# Editing a minibinder against a Bacillota transaldolase family protein

The target was a transaldolase family protein from Bacillota.

Target sequence: MEFIIDTVDLEEIRDAVDHLPIVGVTSNPSIVKKTSPKDFFGHMREIRQIIGDERSLHIQVIATEADEIVKEAHKIFEQVDDKVYVKVPTTYEGVKAMKILKAEGKNVTATAVYDLMQAYMALAAGADYIAPYTN

Starting binder sequence: MEAKPSTMPFKLGGFSITAFLSEEELDEIRKQAPDDSEESIKAAIIQAVKDYLKENGVDPSDMKVSSVSLL

In silico complex, binder last:
């Protein structure tokens, strides 16, 4: 059983690491869209410093086409680290991107899972985590 | 490499947390549920999360569950 905290607030993350059996951090897609790339990647590196290498960091891609999703994921790996779990929506293009990223040995979290068929597709693509739609 | 397909978002002490369960963990919980109804399985998952919190020294009394995702 694994607990992942849903926040980007550094003080909240510090408190959770100290008081709760959390093993990871995930962020809301809206924060990814509102933040400049430089400030966003800087903030994600600060989160990584707090949680260490043993806890997972889950970062959502914004792109919708498989090639662009993979390109965005590669930029995340370069700018933050290659241990990041890239959060990919479970669409036809998203599943294609998941397969590509898993073939590269990268970590993937499937998001926007509404039904059992999407869950099976994400599992078959090699997703390490499946997160239900929360928006 | 075992995926974590079952999830339970909850709130505790002002924190927003998602519990991820493996298929193996879910299978064990289903065996211990009083019946196969969705309600009984969801209640058993909630109790398993509370027990895990207690095992880690965390009081689950204020835990608020919004949903349980079964796969």
């Amino acid at each position: 059983m694994e607990f992942i905290i849903d926040t980007v607030d550094l003080e909240e993350i510090r408190d959770a690491v100290d008081h709760l059996p959390i093993v990871g951090v995930t962020s809301n897609p809206s924060i990814v869209k509102k933040t400049s790339p430089k400030d966003f990647f800087g903030h994600m590196r600060e989160i990584r410093q707090i949680i260490g290498d043993e806890r997972s960091l889950h970062i959502q891609v914004i792109a919708t086409e498989a090639d662009e999703i993979v390109k965005e994921a590669h930029k995340i790996f370069e700018q933050v680290d290659d241990k990041v779990y890239v959060k990919v929506p479970t669409t036809y293009e998203g599943v294609k991107a998941m397969k590509i990223l898993k073939a590269e040995g990268k970590n993937v979290t499937a998001t926007a899972v509404y039904d059992l068929m999407q869950a099976y597709m994400a599992l078959a693509a090699g997703a390490d985590y499946i997160a239900p739609y929360t928006n | 490499m075992e995926a974590k397909p079952s999830t339970m978002p909850f709130k505790l002490g002002g924190f927003s947390i998602t519990a991820f369960l493996s298929e193996e963990e879910l299978d064990e919980i289903r065996k211990q549920a009083p019946d196969d109804s969705e309600e009984s399985i969801k209640a058993a998952i909630i109790q398993a999360v509370k027990d895990y919190l207690k095992e880690n020294g965390v009081d689950p009394s204020d835990m608020k569950v919004s949903s349980v995702s079964l796969l």

Every structure and every change in binding described here came from prediction, not measurement.

## Step 1: p.Leu53Phe + p.Asn56Gln

With p.Leu53Phe + p.Asn56Gln, computed binding fell far below that of the starting design, and the pair was dropped. In the binder's second helix, Leu53 had rested against target Phe3 and Asn56 against target Pro21. Both replacements were larger and may have crowded this nonpolar patch, but the variant could not be placed reliably on the target, so its contacts were unknown.

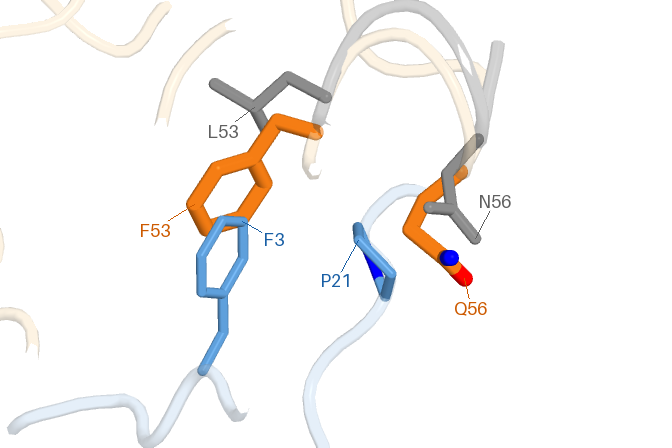
p.Leu53Phe + p.Asn56Gln overlaid on the earlier design's pose, with old side chains in gray, new ones in orange, and target Phe3 and Pro21 in blue. Dashes in these pictures mark polar contacts in a single prediction; the text goes by what most predictions agree on, which may be fewer bonds.

## Step 2: p.Leu21Trp + p.Val58Met

The edits p.Leu21Trp + p.Val58Met were predicted to destabilize the complex greatly and were not kept. Leu21, on the binder's second strand, had touched target Met1, whereas the bulky tryptophan found no lasting partner. Binder Met58 kept the loop's contact with target Leu20 and also reached Pro21, while binder Pro5 gained target Ile130. A poor fit for tryptophan may have outweighed these additions, although neither edit was tested alone.

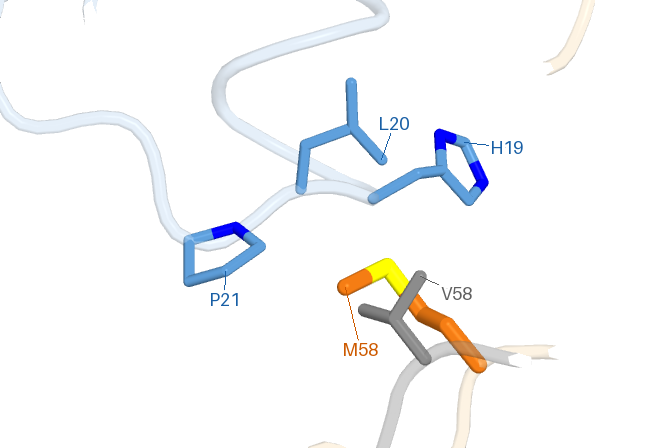
p.Val58Met beside target His19, Leu20 and Pro21.

## Step 3: p.Lys4Ala + p.Ser16Lys

Computed binding was about the same after p.Lys4Ala + p.Ser16Lys, so the starting design stayed. Binder Lys4, in a loop, had formed a salt bridge with target Glu2, lain against Tyr129 and made backbone hydrogen bonds to Asp128 and Ile130. Alanine gave these up and only grazed target Leu116 and Ala119.

On the second strand, binder Lys16 kept the backbone bond to target Asp6 and added a salt bridge to it, and binder Pro9 picked up target Thr134. The gains may have offset the losses, or neither may have mattered much.

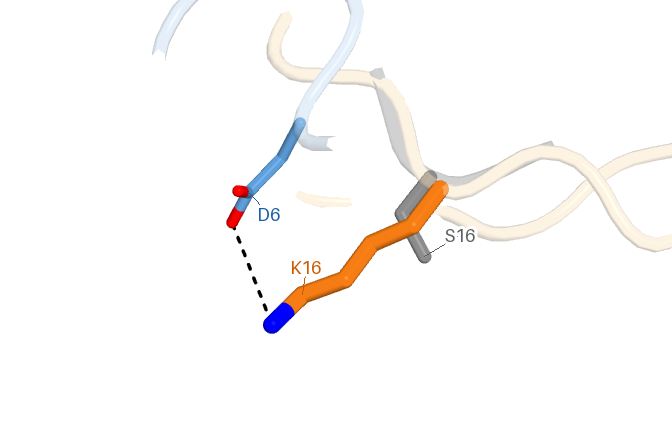
p.Ser16Lys beside target Asp6.

## Step 4: p.Phe10Gln + p.Phe20Leu

The variant p.Phe10Gln + p.Phe20Leu was predicted to bind far more weakly and was discarded. Phe10, on the binder's first strand, had leaned on target Phe3. Binder Phe20, on the second, had covered target Ile4, Tyr129 and Ala131 while its backbone bonded to Glu2. No dependable arrangement emerged for the variant, plausibly because a polar amide and a smaller leucine could not replace two broad nonpolar rings.

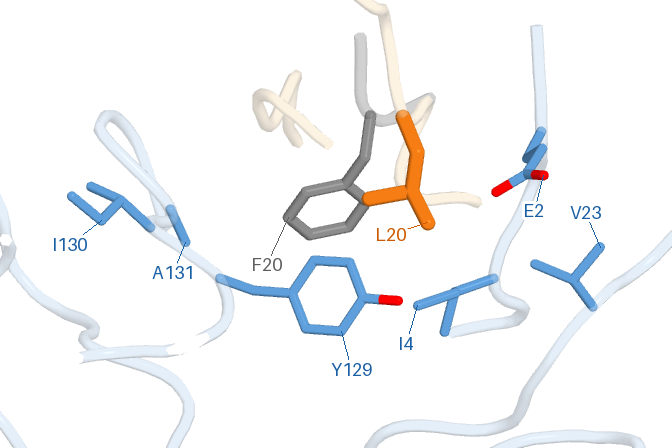
p.Phe20Leu among target Glu2, Ile4, Val23, Tyr129, Ile130 and Ala131.

## Step 5: p.Phe10Gly + p.Leu53Ser

The pair p.Phe10Gly + p.Leu53Ser was expected to hurt severely and was left behind. Binder Phe10 and Leu53 had both met target Phe3, one from a strand and one from a helix. Glycine and serine offered almost no nonpolar surface for that ring and may also have loosened the binder's fold. The modelled complex was too uncertain to show new contacts.

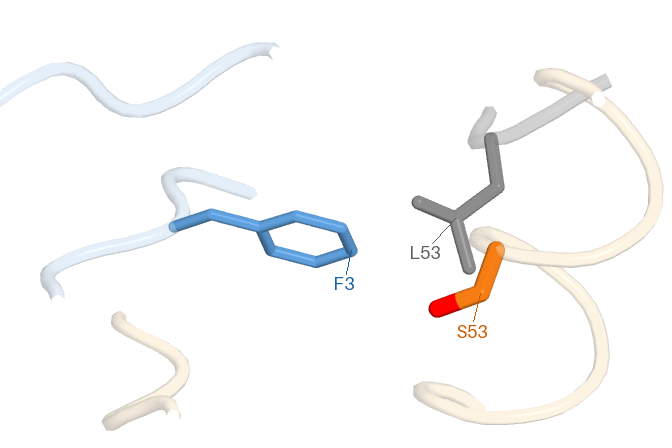
p.Leu53Ser next to target Phe3.

## Step 6: p.Phe10Ile + p.Thr18Ile

Computed binding went down sharply with p.Phe10Ile + p.Thr18Ile, leaving the starting sequence as the best design so far. Binder Ile10 still touched target Phe3, and binder Ile18 kept the second strand's backbone hydrogen bond to target Ile4, so the contacts did not explain the drop. A branched side chain may have fitted Phe3 less well than a flat ring, but the extra bulk at position 18 could also have contributed.

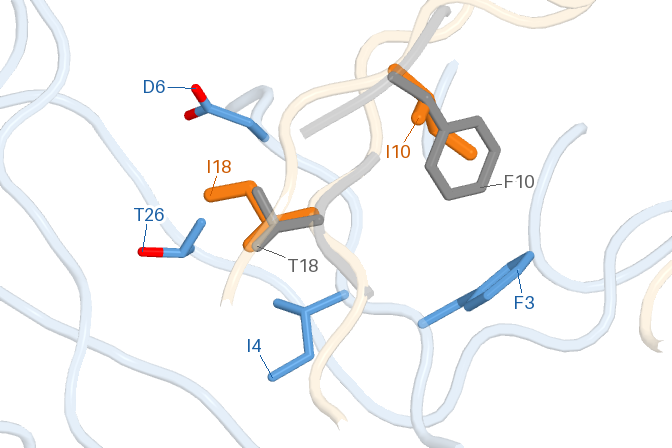
p.Phe10Ile + p.Thr18Ile with target Phe3, Ile4, Asp6 and Thr26.

## Step 7: p.Thr7Ser + p.Ser16Asp

The variant p.Thr7Ser + p.Ser16Asp was predicted to bind more tightly and became the best design so far. Both binder positions kept their partners: Ser7, on the first strand, touched target Pro132, and Asp16 held the backbone bond to target Asp6. Elsewhere, binder Pro9, Thr18 and Phe20 gained contact with target Pro132, while binder Ser69 largely lost it.

Removing threonine's methyl group may have let the strands settle around that proline. Aspartate offered no obvious advantage beside another acid, but the two edits' shares could not be separated.

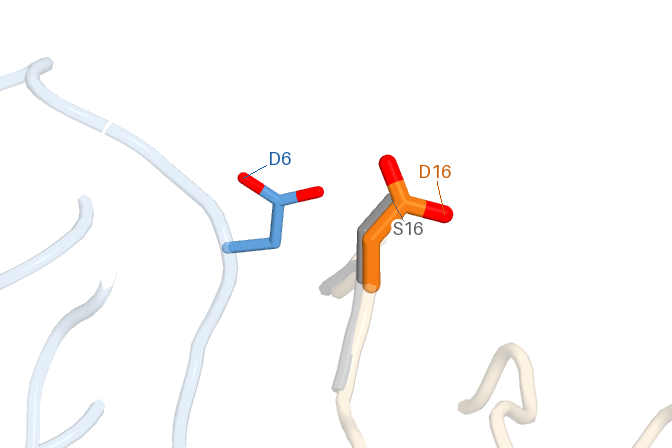
p.Ser16Asp next to target Asp6.

## Step 8: p.Phe15Tyr + p.Asp16Ser

The edits p.Phe15Tyr + p.Asp16Ser were expected to hurt and were not adopted. Phe15, on the binder's second strand, had nestled among target Ile5, Glu12, Asp15, Ala16 and Leu20. Tyrosine made a hydrogen bond to target Asp15 but lost Ala16, and binder Ser16 kept the backbone bond to target Asp6.

Binder Thr18 gained a hydrogen bond to Asp6, but it and binder Phe20 both left target Pro132. The new polar bonds, which must compete with water, perhaps failed to repay the lost packing.

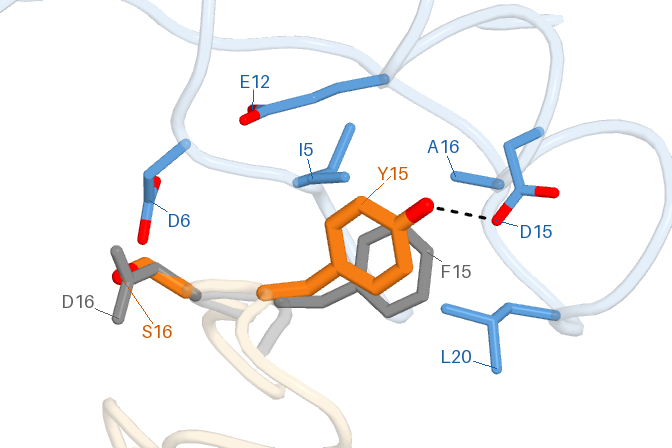
p.Phe15Tyr + p.Asp16Ser with target Ile5, Asp6, Glu12, Asp15, Ala16 and Leu20.

## Step 9: p.Tyr52Lys + p.Ser69Asn

Computed binding went up with p.Tyr52Lys + p.Ser69Asn, and both edits were carried forward. In the binder's second helix, Tyr52 had touched target Met1, Phe3 and Pro21. Lysine kept the first two, probably using its hydrocarbon stem while its charge stayed in water. In the binder's closing loop, Ser69 had only brushed target Pro132 and Tyr133, and the longer asparagine settled against Pro132. Either edit could have supplied the gain.

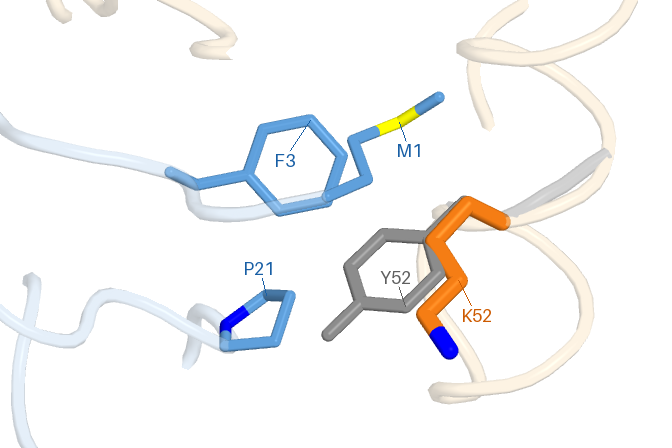
p.Tyr52Lys beside target Met1, Phe3 and Pro21.

## Step 10: p.Pro9Val + p.Ile17Tyr

The pair p.Pro9Val + p.Ile17Tyr was predicted to destabilize the complex greatly and was dropped. On the first strand, binder Val9 kept target Pro132 and added Thr134. On the second, binder Ile17 had lain against target Phe3, but tyrosine reached Ile5, Leu20 and Ile22 instead. Binder Phe15 lost target Asp15 and Ala16, and binder Pro5 lost target Ile130. The large ring may have intruded on Phe15's site, while removing the rigid proline may have unsettled the first strand.

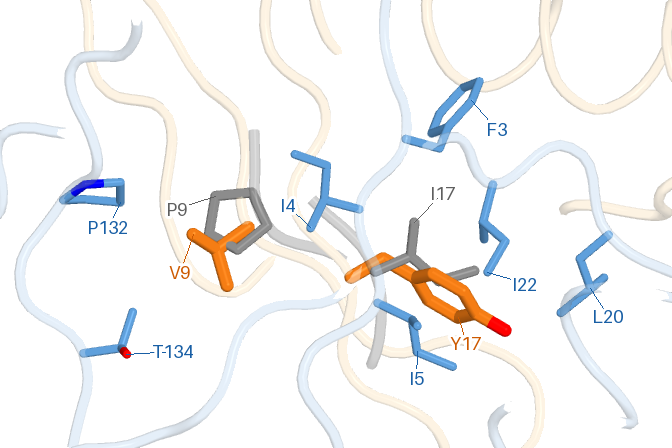
p.Pro9Val + p.Ile17Tyr with target Phe3, Ile4, Ile5, Leu20, Ile22, Pro132 and Thr134.

## Step 11: p.Ala3Val + p.Ser7Gly

Much weaker binding was predicted for p.Ala3Val + p.Ser7Gly, and neither edit was kept. Binder Ala3, in the opening loop, had skimmed target Leu123, Ala127 and Asp128, whereas valine made no consistent contact. Binder Gly7 scarcely reached target Pro132. Binder Met1 also lost target Tyr129, and binder Lys4 lost its backbone bonds to target Asp128 and Ile130.

Flexible glycine or bulkier valine may have dislodged this whole segment. The lost bonds alone were a doubtful explanation, since step 3 had lost them at no net cost.

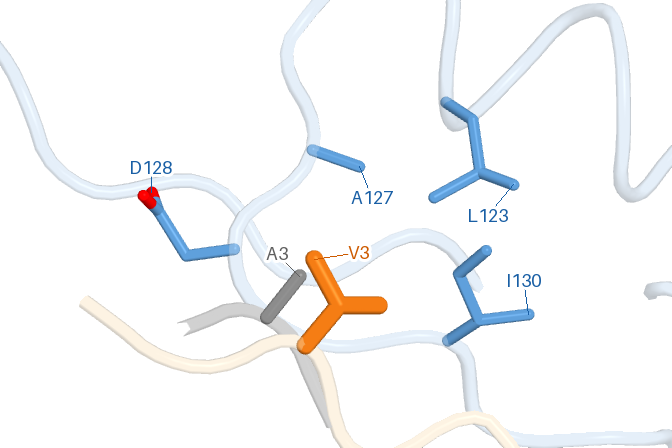
p.Ala3Val near target Leu123, Ala127, Asp128 and Ile130.

## Step 12: p.Ala19Gln + p.Asn56Gln

With p.Ala19Gln + p.Asn56Gln, computed binding dropped steeply, and the best design so far stood. Binder Ala19 had faced target Phe3 from the second strand, and binder Asn56 had touched target Pro21. The variant had no trustworthy placement on the target. A long polar side chain probably suited the space beside Phe3 poorly, though p.Asn56Gln had also featured in the large loss of step 1 and could have been responsible.

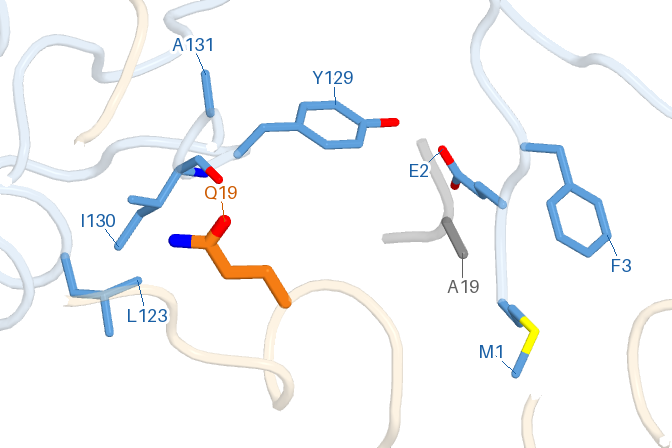
p.Ala19Gln overlaid on the earlier design's pose, with target Met1, Glu2, Phe3, Leu123, Tyr129, Ile130 and Ala131.

## Step 13: p.Ser7Thr + p.Gly14Lys

The variant p.Ser7Thr + p.Gly14Lys was predicted to bind more weakly and was set aside. Binder Gly14, in a loop, had hardly met target Glu12, and lysine formed a salt bridge with target Asp15. However, binder Thr7 and Pro9 no longer held target Pro132, and binder Met1 left target Asp128 and Tyr129. This agreed with step 7 in suggesting that serine fitted position 7 better, although losing the loop's glycine may have had its own cost.

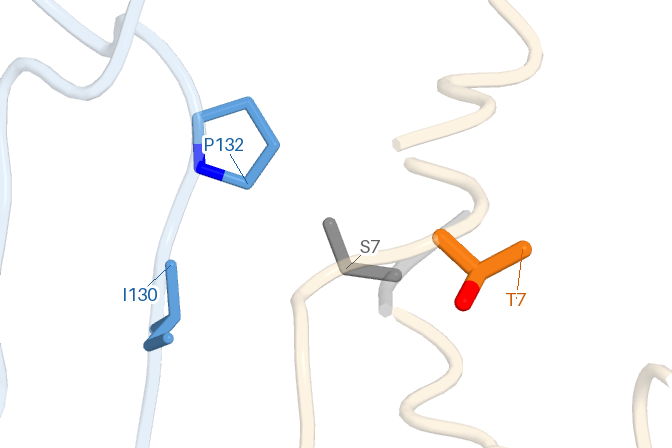
p.Ser7Thr beside target Ile130 and Pro132.

## Step 14: p.Met1Leu + p.Phe15Ile

The edits p.Met1Leu + p.Phe15Ile were expected to hurt badly and were discarded. Binder Met1, at the tip of the opening loop, had rested on target Asp128 and Tyr129. Binder Phe15 had spanned target Ile5, Leu20 and the helix carrying Glu12, Asp15 and Ala16. Isoleucine may have been too short to fill that site, but the variant's position was too uncertain to check this or to separate the edits.

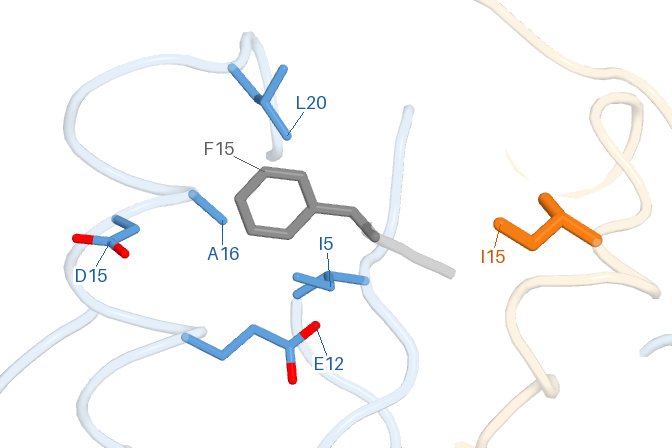
p.Phe15Ile overlaid on the earlier design's pose, with target Ile5, Glu12, Asp15, Ala16 and Leu20.

## Step 15: p.Ile17Met + p.Phe20Ile

Computed binding went far down with p.Ile17Met + p.Phe20Ile, so the pair was not retained. Binder Met17 kept target Phe3 and added Leu20. Binder Ile20 preserved the backbone bond to target Glu2 and contact with Ile4 and Tyr129, but fell short of Ala131 and Pro132.

Binder Met1 lost target Asp128 and Tyr129, binder Lys4 lost its packing against target Glu2, and binder Leu71 gained target Asp115. Together with step 4, this suggested that position 20 needed the ring's reach, though neither step isolated it.

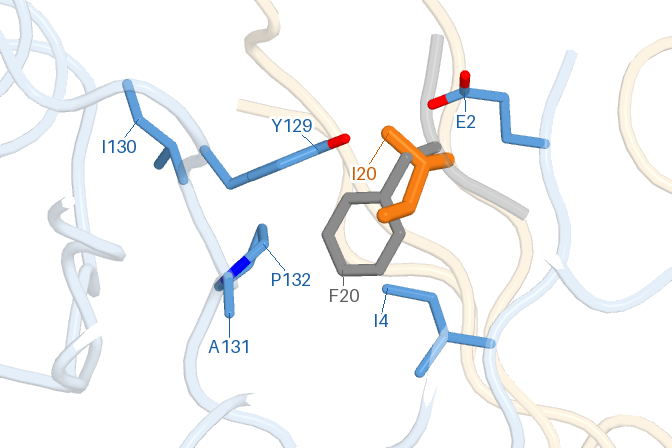
p.Phe20Ile among target Glu2, Ile4, Tyr129, Ile130, Ala131 and Pro132.

## Step 16: p.Glu25Tyr + p.Leu71Tyr

The pair p.Glu25Tyr + p.Leu71Tyr left predicted binding essentially unchanged and was not taken up. In the binder's first helix, Glu25 had hydrogen-bonded to the backbone of target Met1. Tyrosine lay against that residue instead, and binder Leu21 lost touch with it. At the binder's tail, Leu71 had met target Ala119, Tyr120 and Leu123, whereas Tyr71 met Val113, Leu116, Ala119 and Ile130. Both sites apparently had room to exchange one set of contacts for another.

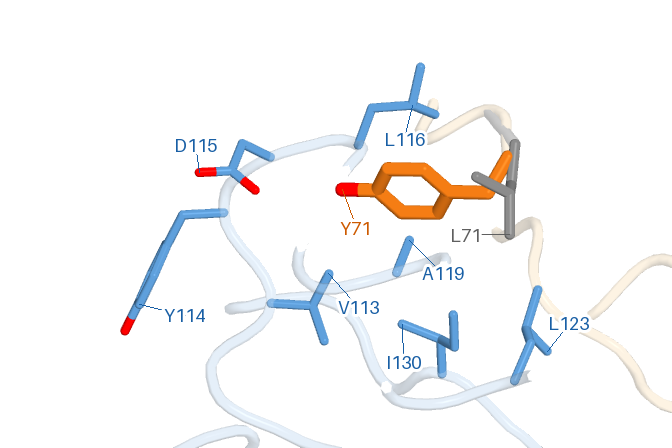
p.Leu71Tyr with target Val113, Tyr114, Asp115, Leu116, Ala119, Leu123 and Ile130.

## Step 17: p.Ile17Val + p.Thr18Val

Computed binding stayed about level with p.Ile17Val + p.Thr18Val, and the best design so far was retained. Binder Val17 still touched target Phe3, and binder Val18 kept both the backbone bond to target Ile4 and the contact with Pro132. Valine shared the branched, strand-favoring shape of both original residues, which probably mattered more here than isoleucine's extra carbon or threonine's hydroxyl.

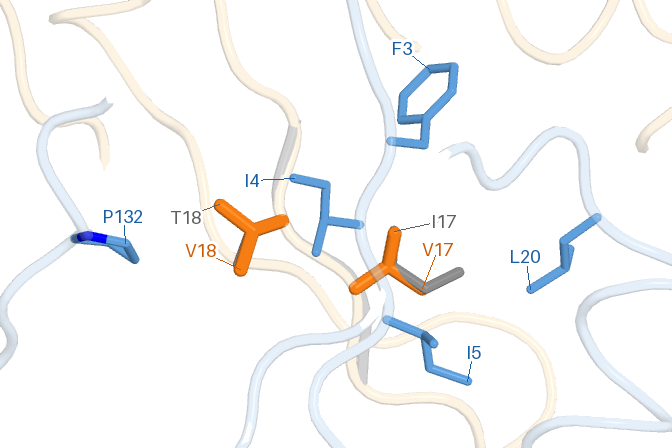
p.Ile17Val + p.Thr18Val with target Phe3, Ile4, Ile5, Leu20 and Pro132.

## The final design and what the predictions favored

The best design overall came from step 9 and carried p.Thr7Ser + p.Ser16Asp + p.Tyr52Lys + p.Ser69Asn. It was predicted to bind far more tightly than the starting design, in a confidently modelled complex.

Final binder sequence: MEAKPSSMPFKLGGFDITAFLSEEELDEIRKQAPDDSEESIKAAIIQAVKDKLKENGVDPSDMKVSSVNLL

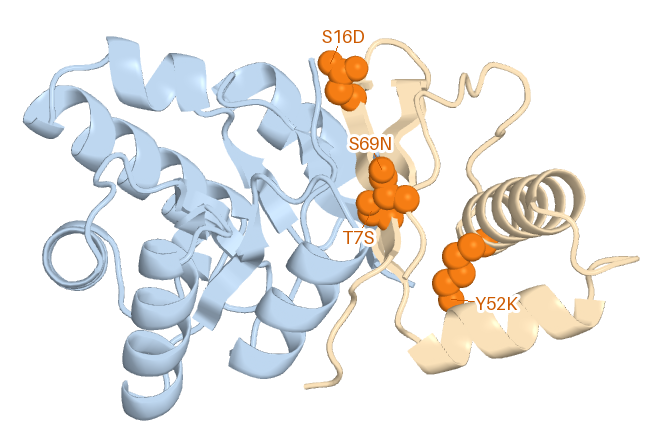
The whole final complex, with the target in pale blue, the binder in pale orange and side chains that differ from the start as orange spheres.

The predictions favored a binder strand paired with the target's first strand, through backbone bonds from binder positions 16, 18 and 20 to target Asp6, Ile4 and Glu2. They also favored nonpolar cover for target Phe3, supplied by binder Phe10, Ile17, Ala19, Val49, Leu53 and probably the stem of Lys52. Binder Phe15 filled the site between target Ile5 and the neighboring helix, and binder Phe20 spanned target Ile4, Tyr129, Ala131 and Pro132. Every variant that replaced one of these three binder phenylalanines was predicted to bind more weakly.

Because edits came in pairs, preferences at single positions remained inferences. The favored binder had small polar Ser7 and Asn69 beside target Pro132, Asp16 in the paired strand, and compact branched residues at 17 and 18. Positions 25 and 71 tolerated tyrosine together. The predictions argued against glycine or threonine at 7, glutamine at 19 or 56, large rings at 17, 21 or 53, and polar replacements for Phe10 or Leu53. On the whole, they favored preserving close packing around target Phe3 and Pro132 over trading it for an extra hydrogen bond or salt bridge.